# Antibody Fv variants against a YdhG-like protein

The target was a YdhG-like domain-containing protein from Micrococcales.

Target sequence: MAPANQVSIADIMTALDAQTAEQVQLLRDIIGSLDADLIEHVKWNAPSYVLDGEDRITMNLRNKEGVVKLVLHMGATRPEEKKGAPVLADDEGLVAWASDIRGLIAFADAHDIRAKEPALRRVLVGWLAIDHRAPGS

Starting Fv, numbered sequentially along each chain: VH: EVQLVQSGAEVKKPGESLKISCKGSGYTFTKYIIGWVRQMPGKGLEWMGMIFPELGPKYYSEKFKVQVTISADKSISTAYLQWSSLKASDTAMYYCARLSLGFRPKEEYWGQGTLVTVSS VL: DIVMTQTPLSLSVTPGQPASISCRSSQSLEIGGLVNFLHWYLQKPGQSPQLLIYEADTRLSGVPDRFSGSGSGTDFTLKISRVEAEDVGVYYCMQDMEIPHTFGQGTKVEIK

Predicted starting complex, target first:
């Protein structure tokens, strides 16, 4: 779904409460400062980050826990092994894995994001270094 | 108390212009999306589009993109739905709704509806 | 556009009996195993629509527990365990994952 009728990140930010907006902006700043050649756009009503044509990190701003999460994923073309070990060897304990290539990082508030930032940067760099293109199904 | 109050029913002729309103109160107007929904007589609900009132950008269903204009005046906490030239097929009930993108969805709020009748 | 298909389009129910409404989407509405962008509304006769269930299975505050939502991906169900007279109206599923947001056709629930 393209272009002219997509909600912008600026619009999303205006519709968030102050605490959520602060958290989103902190995460945008962290992710945007990674030297990873990411393209920021909107997916699932939230900021999402594309590397080599696939969304690899997408924020989840609407969930039952009422917290900001990052979804680590590799797009639809790479086969997912629900019982497989995570492809990221060292997640520094930050990621709740749902499969070998799909994980969640939750943050309680802005303080938690700041406290986790050094580890988060290392985890995201490692995550984005993994080639998301299917190695041959 | 959050309320969305819509302007009153309208009886118009084809070719006339019309602007109906949706006034929000009891909350910070610019922090929420206002959406518009059409319901033709005896038919279901159709999403028409929405507006982010703080900066003013609007997003439409392609079906309605050239038929109506959505706008807002944040100084009076009011969103608008506007036709430059009504057709008989525009006869319908029009609802506004306050939508949330928040983490803990609370209550959605809907206006009472504005009945627009366009008779030839 | 994501097409939302409800079945049945009409139900006539004896008071106290269960009712079940199906909604199917043309695309998956599930994101990352977390959330389904699928919501259920009721429009009672002469009233504005009201949200009942959001994110497939979460009841809005104040909605009776006889209403439950289930499903994920492309197939969703709203159940009313014991239909009461106040439950009469038209039920809609709706997705807000992508623009345009889209509603199902509606399911009219009546009392026999």
């Amino acid at each position: 779904m393209a272009p002219a009728n997509q909600v912008s990140i600026a619009d999303i930010m205006t519709a968030l409460d102050a605490q959520t907006a602060e958290q989103v902006q902190l995460l945008r700043d962290i992710i945007g400062s990674l030297d990873a050649d990411l393209i920021e756009h909107v997916k699932w009503n939230a900021p999402s980050y594309v590397l080599d044509g696939e969304d690899r990190i997408t924020m989840n701003l609407r969930n039952k826990e009422g917290v900001v999460k990052l979804v680590l994923h590799m797009g639809a073309t790479r086969p997912e092994e629900k019982k497989g070990a995570p492809v990221l060897a060292d997640d520094e304990g930050l990621v709740a894995w749902a499969s070998d290539i799909r994980g969640l990082i939750a943050f309680a508030d802005a303080h938690d994001i700041r406290a986790k930032e050094p580890a988060l940067r290392r985890v995201l760099v490692g995550w984005l270094a993994i080639d998301h293109r299917a190695p041959g199904s | 108390e959050v309320q969305l109050v819509q302007s009153g029913a309208e009886v118009k002729k084809p070719g006339e212009s019309l602007k109906i309103s949706c006034k929000g109160s009891g909350y910070t107007f610019t922090k929420y999306i206002i959406g518009w929904v059409r319901q033709m007589p005896g038919k279901g609900l159709e999403w028409m589009g929405m507006i982010f009132p703080e900066l003013g950008p609007k997003y439409y269903s392609e079906k309605f993109k050239v038929q109506v204009t959505i706008s807002a005046d944040k100084s009076i906490s009011t969103a608008y739905l506007q036709w430059s030239s009504l057709k008989a097929s525009d006869t319908a009930m029009y609802y506004c709704a306050r939508l949330s993108l928040g983490f803990r969805p609370k209550e959605e709020y809907w206006g009472q509806g504005t009945l627009v009748t366009v008779s030839s | 556009d994501i097409v939302m298909t409800q079945t049945p389009l009409s139900l006539s129910v004896t008071p106290g009996q269960p009712a079940s409404i199906s909604c199917r989407s043309s695309q998956s509405l599930e994101i990352g195993g977390l959330v389904n962008f699928l919501h259920w509304y009721l429009q009672k006769p002469g009233q504005s629509p009201q949200l009942l269930i959001y994110e497939a299975d979460t009841r809005l505050s104040g909605v009776p527990d006889r209403f439950s939502g289930s499903g994920s991906g492309t197939d969703f169900t709203l159940k009313i365990s014991r239909v009461e007279a106040e439950d009469v109206g038209v039920y809609y599923c709706m997705q807000d994952m992508e623009i345009p947001h889209t509603f199902g056709q509606g399911t009219k629930v009546e009392i026999k």

All structures, and every judgment of whether a swap raised, lowered or preserved binding, were computed rather than measured.

## Design 1: VH E54D and Y59W

VH E54D and Y59W, both in CDR-H2, were set against the starting Fv as the reference, and predicted binding was far inferior. VH E54 had rested against target T14. VH Y59 had contacted target N5, Q6 and V7, with hydrogen bonds to D11 and the backbone of Q6 and S8.

The variant could not be placed reliably on the target. Losing the tyrosine hydroxyl is a plausible cause, but its effect could not be separated from shortening the glutamate. Neither swap was kept.

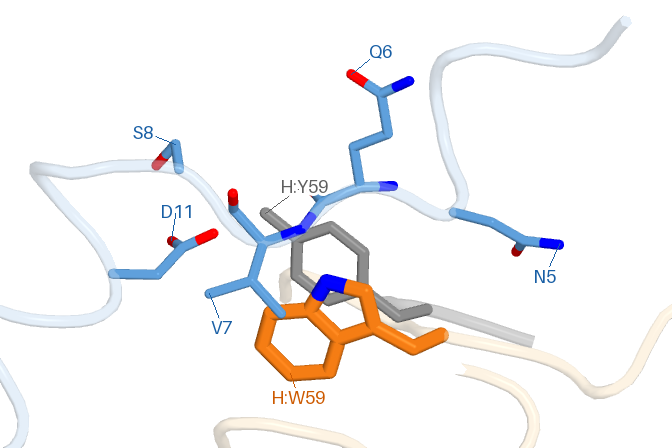
VH Y59W, with the old side chain in gray, the new one in orange and target N5, Q6, V7, S8 and D11 in blue. These views use one predicted model apiece and draw its polar contacts as dashes; the text goes by what most predictions agree on, which may be fewer bonds.

## Design 2: VH F52K

Predicted binding by the VH F52K variant trailed far behind the reference, and the swap was dropped. This CDR-H2 phenylalanine had lain against target V7 and the helix residues D11 and A15. No dependable structure emerged for the variant, but a flexible, charged lysine probably suits that partly nonpolar patch less well than a ring.

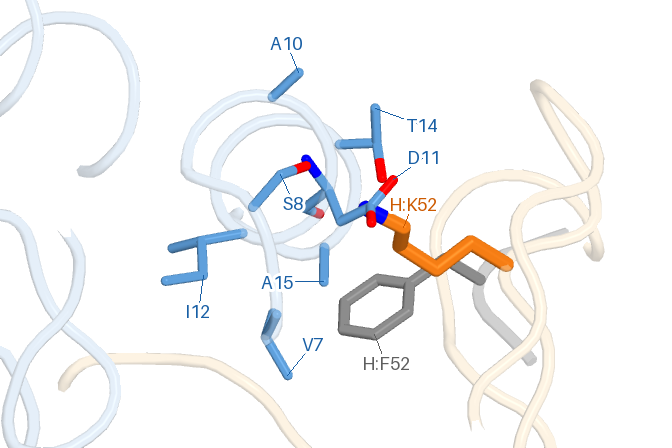
VH F52K laid onto the reference pose, near target V7, D11, T14 and A15.

## Design 3: VH I33M and P57L

VH I33M with P57L was flagged for a large drop in predicted affinity. VH I33 in CDR-H1 had only grazed target A15, while VH P57 in CDR-H2 had sat against target D11. The variant's binding position was uncertain, so contacts could not explain the loss or assign it to either swap. The reference stayed as it was.

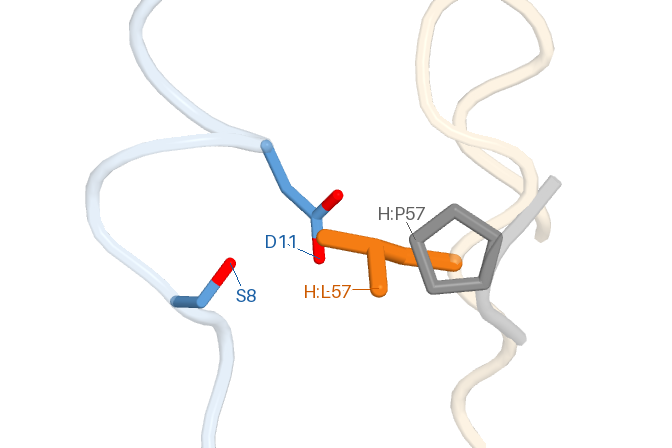
VH P57L laid onto the reference pose, with target S8 and D11.

## Design 4: VH P57S

In this binder, VH P57S was predicted to boost binding greatly. Where proline had simply rested on target D11, serine formed a hydrogen bond to it. A small hydroxyl donor suits a carboxylate, which may explain why serine fared better than proline and why the leucine design offered no such benefit.

Elsewhere, VH L55 gained contact with target A10 and D11, and VL T58 gained a hydrogen bond to target K64. This design became the reference.

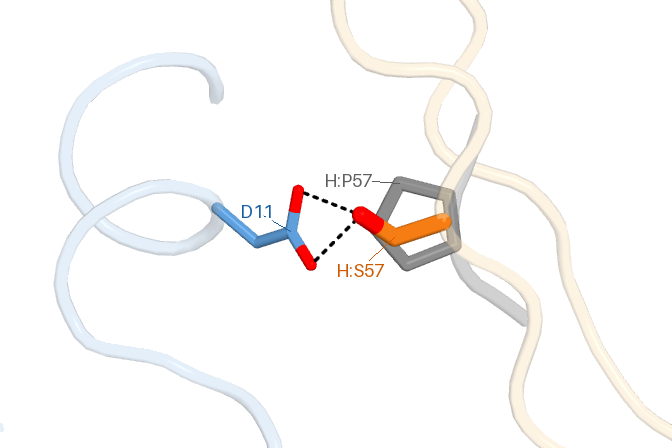
VH P57S beside target D11.

## Design 5: VH L55D and VL F37Y

After VH L55D and VL F37Y, modelled binding was sharply reduced. VH L55 in CDR-H2 had covered A10, D11 and T14 on the target helix. Aspartate gave up that packing and put a negative charge near target D11, making repulsion a likely contributor.

In CDR-L1, VL F37 had touched target W44 and R62. Tyrosine kept the R62 contact but traded packing against W44 for a hydrogen bond to its backbone. Neither swap was tested alone, and both were discarded.

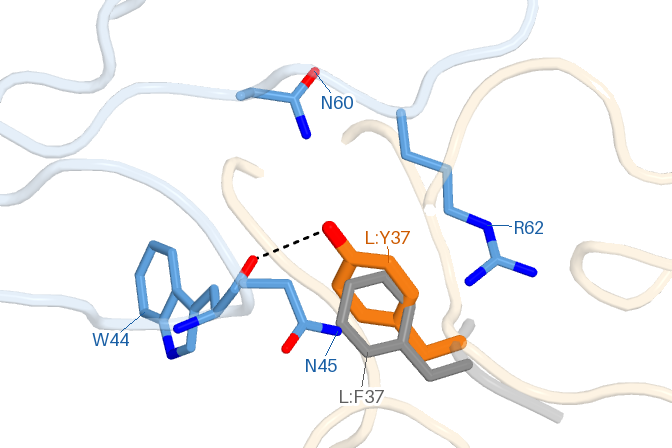
VL F37Y with target W44, N45, N60 and R62.

## Design 6: VL I31M and G32L

Set against the reference, the CDR-L1 pair VL I31M and G32L had superior predicted binding. VL M31 kept isoleucine's contact with target W44 and also reached N60. VL G32 had only brushed target R102, whereas leucine settled against W44, V71 and H73 and hydrogen-bonded to R102 through its own backbone. Covering this largely aromatic and nonpolar patch probably helped, although the pair did not reveal each swap's share.

VL E98 and I99 also gained hydrogen bonds to target N5. Around target R62, VL E55 gained packing while VL V35 and H39 lost their contacts, and VH L55 no longer touched target D11. Both swaps joined VH P57S in the new reference.

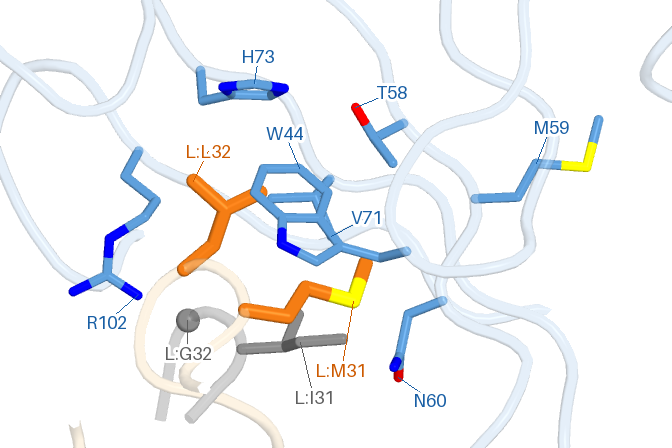
VL I31M and G32L with target W44, N60, V71, H73 and R102.

## Design 7: VL D57T and I99L

Computed binding with VL D57T and I99L resembled that of the reference. In CDR-L2, threonine gave up the salt bridge from VL D57 to target K64 and made no lasting contact. In CDR-L3, VL L99 kept the backbone hydrogen bond to target N5 and the packing with N5 and Q6, but lost V7. The salt bridge therefore seemed dispensable in this setting. Neither swap was carried forward.

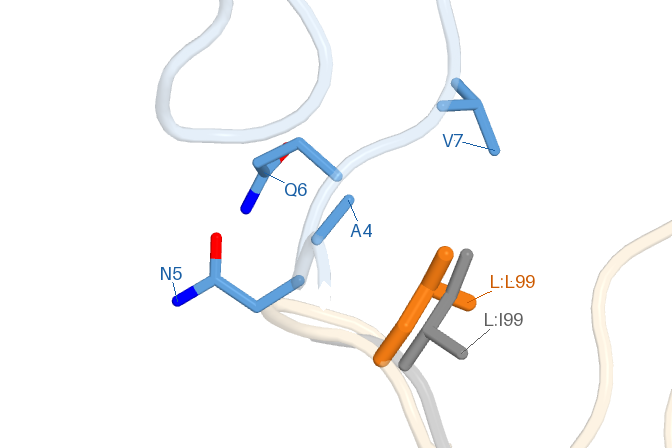
VL I99L alongside target A4, N5, Q6 and V7.

## Design 8: VL E30L and T58D

For VL E30L with T58D, predicted affinity came out about level. VL position 30 in CDR-L1 only skimmed target W44 with either side chain. In CDR-L2, VL D58 turned a hydrogen bond to target K64 into a salt bridge, perhaps adding little because VL D57 already paired with that lysine.

VL L32 gained contact with target A76, while VL E98 lost its bond to target N5 and VL I99 lost target V7. The reference was retained.

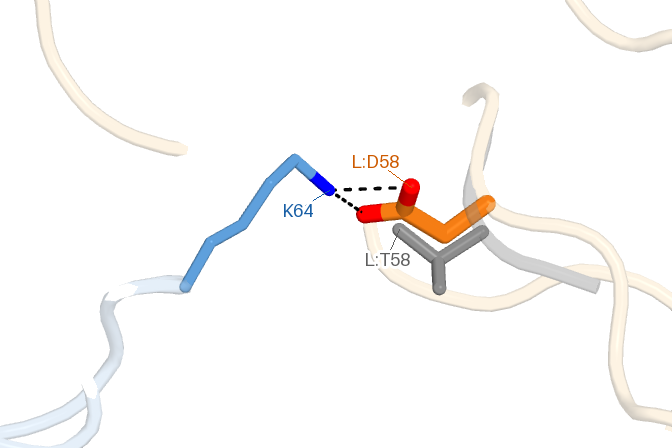
VL T58D beside target K64.

## Design 9: VH M50V and F52R

Together, the CDR-H2 swaps VH M50V and F52R were predicted to reduce binding severely, and they were not kept. Valine lost methionine's marginal contact with target V7. Arginine lay against target T14, leaving the V7 and D11 surface that phenylalanine had covered.

Despite new contacts at target Q6 and T58, VH E54 and L55 lost target T14, and VH Y59 lost its hydrogen bond to the target S8 backbone. Given the VH F52K result, replacing the ring with a positive side chain is the likelier cause.

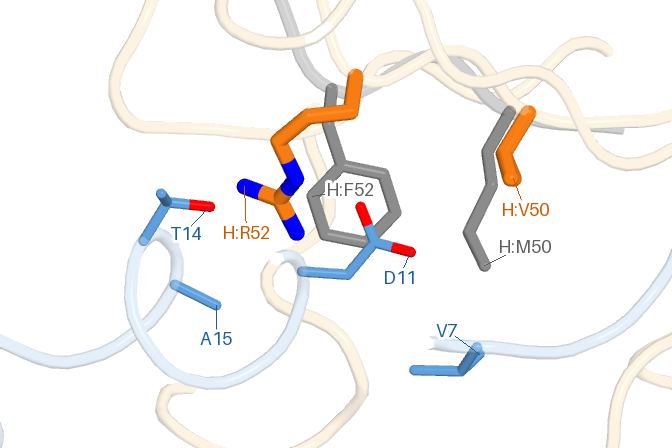
VH M50V and F52R with target V7, D11, T14 and A15.

## Design 10: VL L32T

After VL L32T, predicted binding was reduced. Threonine kept the contact with target W44 and the backbone hydrogen bond to R102, and it also leaned on R102, but it no longer reached V71 or H73. This single swap suggested that covering those target strand residues takes a larger, more hydrophobic side chain. Leucine stayed.

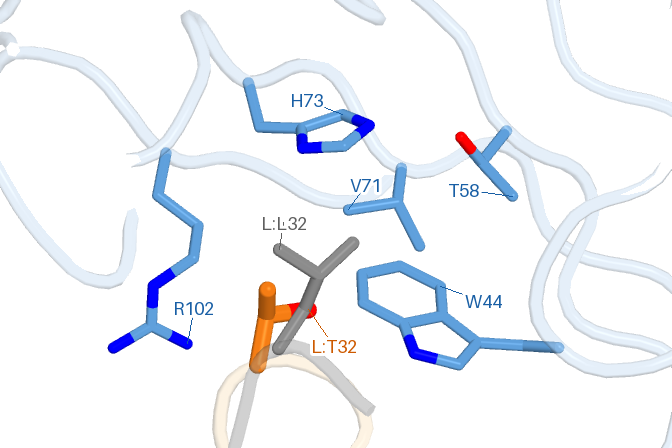
VL L32T with target W44, V71, H73 and R102.

## Design 11: VH L101S

Compared with the reference, VH L101S was nearly indistinguishable in modelled binding. This CDR-H3 leucine had contacted target V7 and I12, with a backbone hydrogen bond to R62, whereas serine merely grazed N45. VH F103 also lost target L61 and R62, and VL E98 lost its bond to target N5.

New contacts may have compensated: VH K31 hydrogen-bonded to the target L16 backbone, VH F52 reached target A15, and VH P105 met target R62. The swap was not adopted.

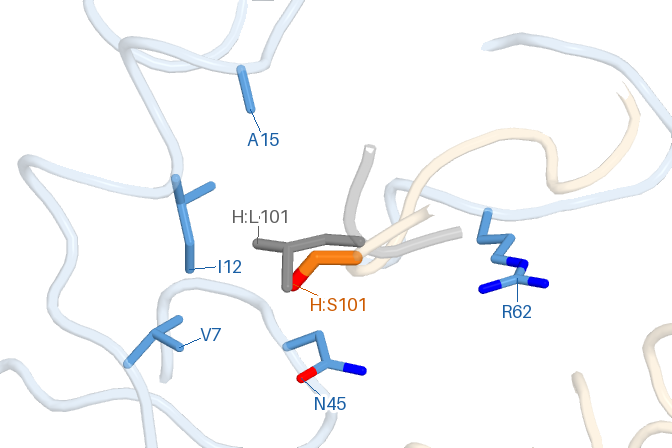
VH L101S with target V7, I12, A15, N45 and R62.

## Design 12: VL T58D and E98Q

Predicted binding with VL T58D and E98Q was similar to that of the reference, which was retained. VL D58 again replaced a hydrogen bond to target K64 with a salt bridge, without evident benefit. In CDR-L3, glutamine preserved the hydrogen bond from VL E98 to target N5, consistent with a neutral asparagine needing no charged partner.

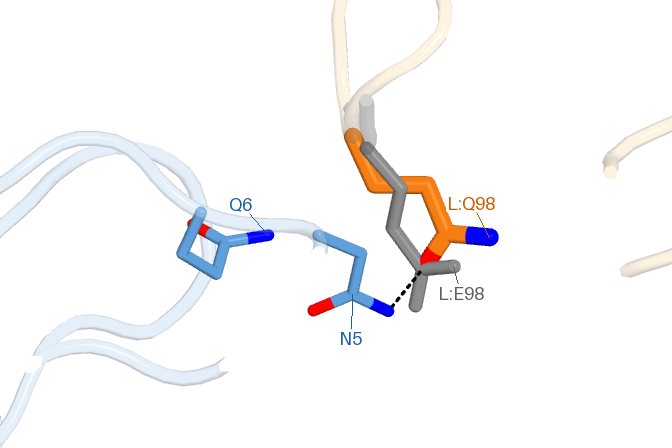
VL E98Q beside target N5 and Q6.

## Design 13: VL L32W and E98S

VL L32W with E98S left computed affinity essentially flat. Tryptophan covered target W44, V71 and H73 as leucine had, and it exchanged the backbone hydrogen bond to R102 for packing. This fit the idea that coverage mattered more there than the bond.

VL S98 made no stable contact, so its bond to target N5 disappeared, as did the backbone bond from VL I99. VL V35 regained target R62. Neither swap was kept.

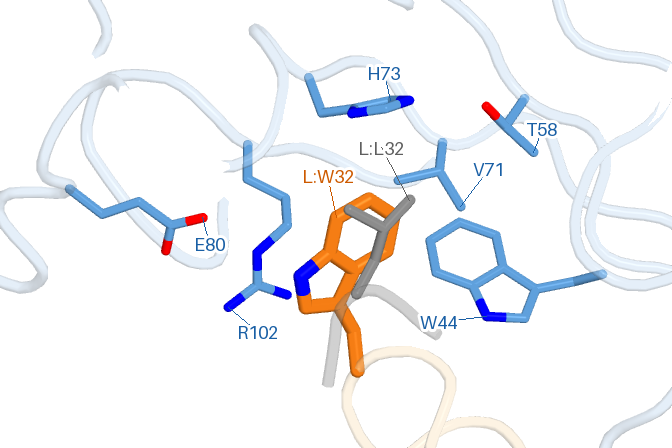
VL L32W with target W44, V71, H73, E80 and R102.

## Design 14: VH G102T and VL M31E

In this binder, VH G102T with VL M31E made little difference to predicted binding. VH G102 in CDR-H3 had scarcely met target R62, while threonine touched L16 and hydrogen-bonded to the A15 backbone. VL E31 kept methionine's contacts with target W44 and N60 and added a hydrogen bond to N60.

VH K31 and F52 also gained contacts on the target helix. These gains may have been offset as VH F103 lost target I12 and R62, and VH R104 lost its bond to target A15. The reference was unchanged.

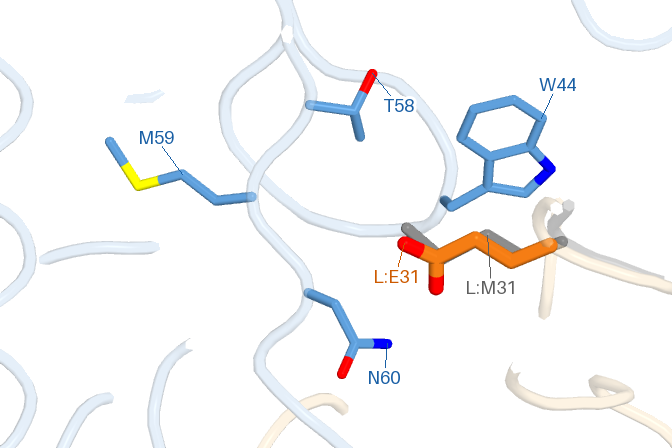
VL M31E with target W44, T58, M59 and N60.

## Overall best: VH P57S with VL I31M and G32L

Design 6 was the overall best, with a confidently modelled interface and far better predicted binding than the starting Fv.

Final sequence: VH: EVQLVQSGAEVKKPGESLKISCKGSGYTFTKYIIGWVRQMPGKGLEWMGMIFPELGSKYYSEKFKVQVTISADKSISTAYLQWSSLKASDTAMYYCARLSLGFRPKEEYWGQGTLVTVSS VL: DIVMTQTPLSLSVTPGQPASISCRSSQSLEMLGLVNFLHWYLQKPGQSPQLLIYEADTRLSGVPDRFSGSGSGTDFTLKISRVEAEDVGVYYCMQDMEIPHTFGQGTKVEIK

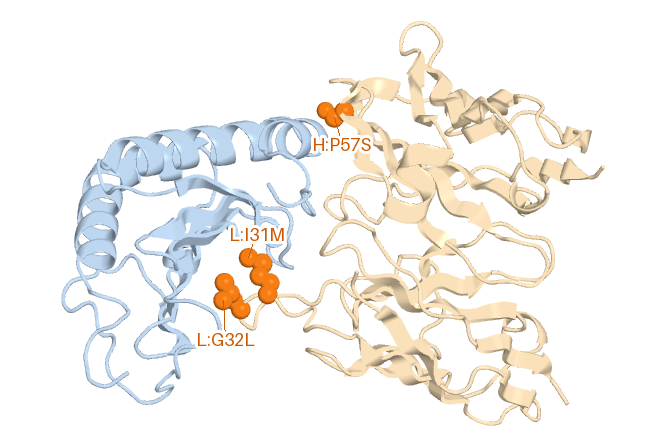
The final complex, with the target in pale blue, the binder in pale orange and the side chains of VH S57, VL M31 and VL L32 as orange spheres.

## What this target wants from a binder

Along target V7 to A15, the predictions favored a CDR-H2 with an aromatic VH F52, a nonpolar VH L55 and hydrogen-bond donors for target D11 at VH S57 and Y59. Single swaps supported VH positions 52 and 57, while the evidence for 55 and 59 came from pairs.

At target W44, V71 and H73, they favored a large hydrophobic residue at VL position 32, either leucine or tryptophan. VL position 31 accommodated methionine or glutamate against target W44 and N60. Salt bridges from VL E55 and D96 to target R62 appeared in both the starting and final models, but those positions were never swapped.

The predictions argued against a positive side chain at VH 52, a small residue at VL 32 and, less directly, an acid at VH 55 beside target D11. Designs that added or removed a salt bridge to target K64, or gave up hydrogen bonds to target N5, showed little change in predicted binding.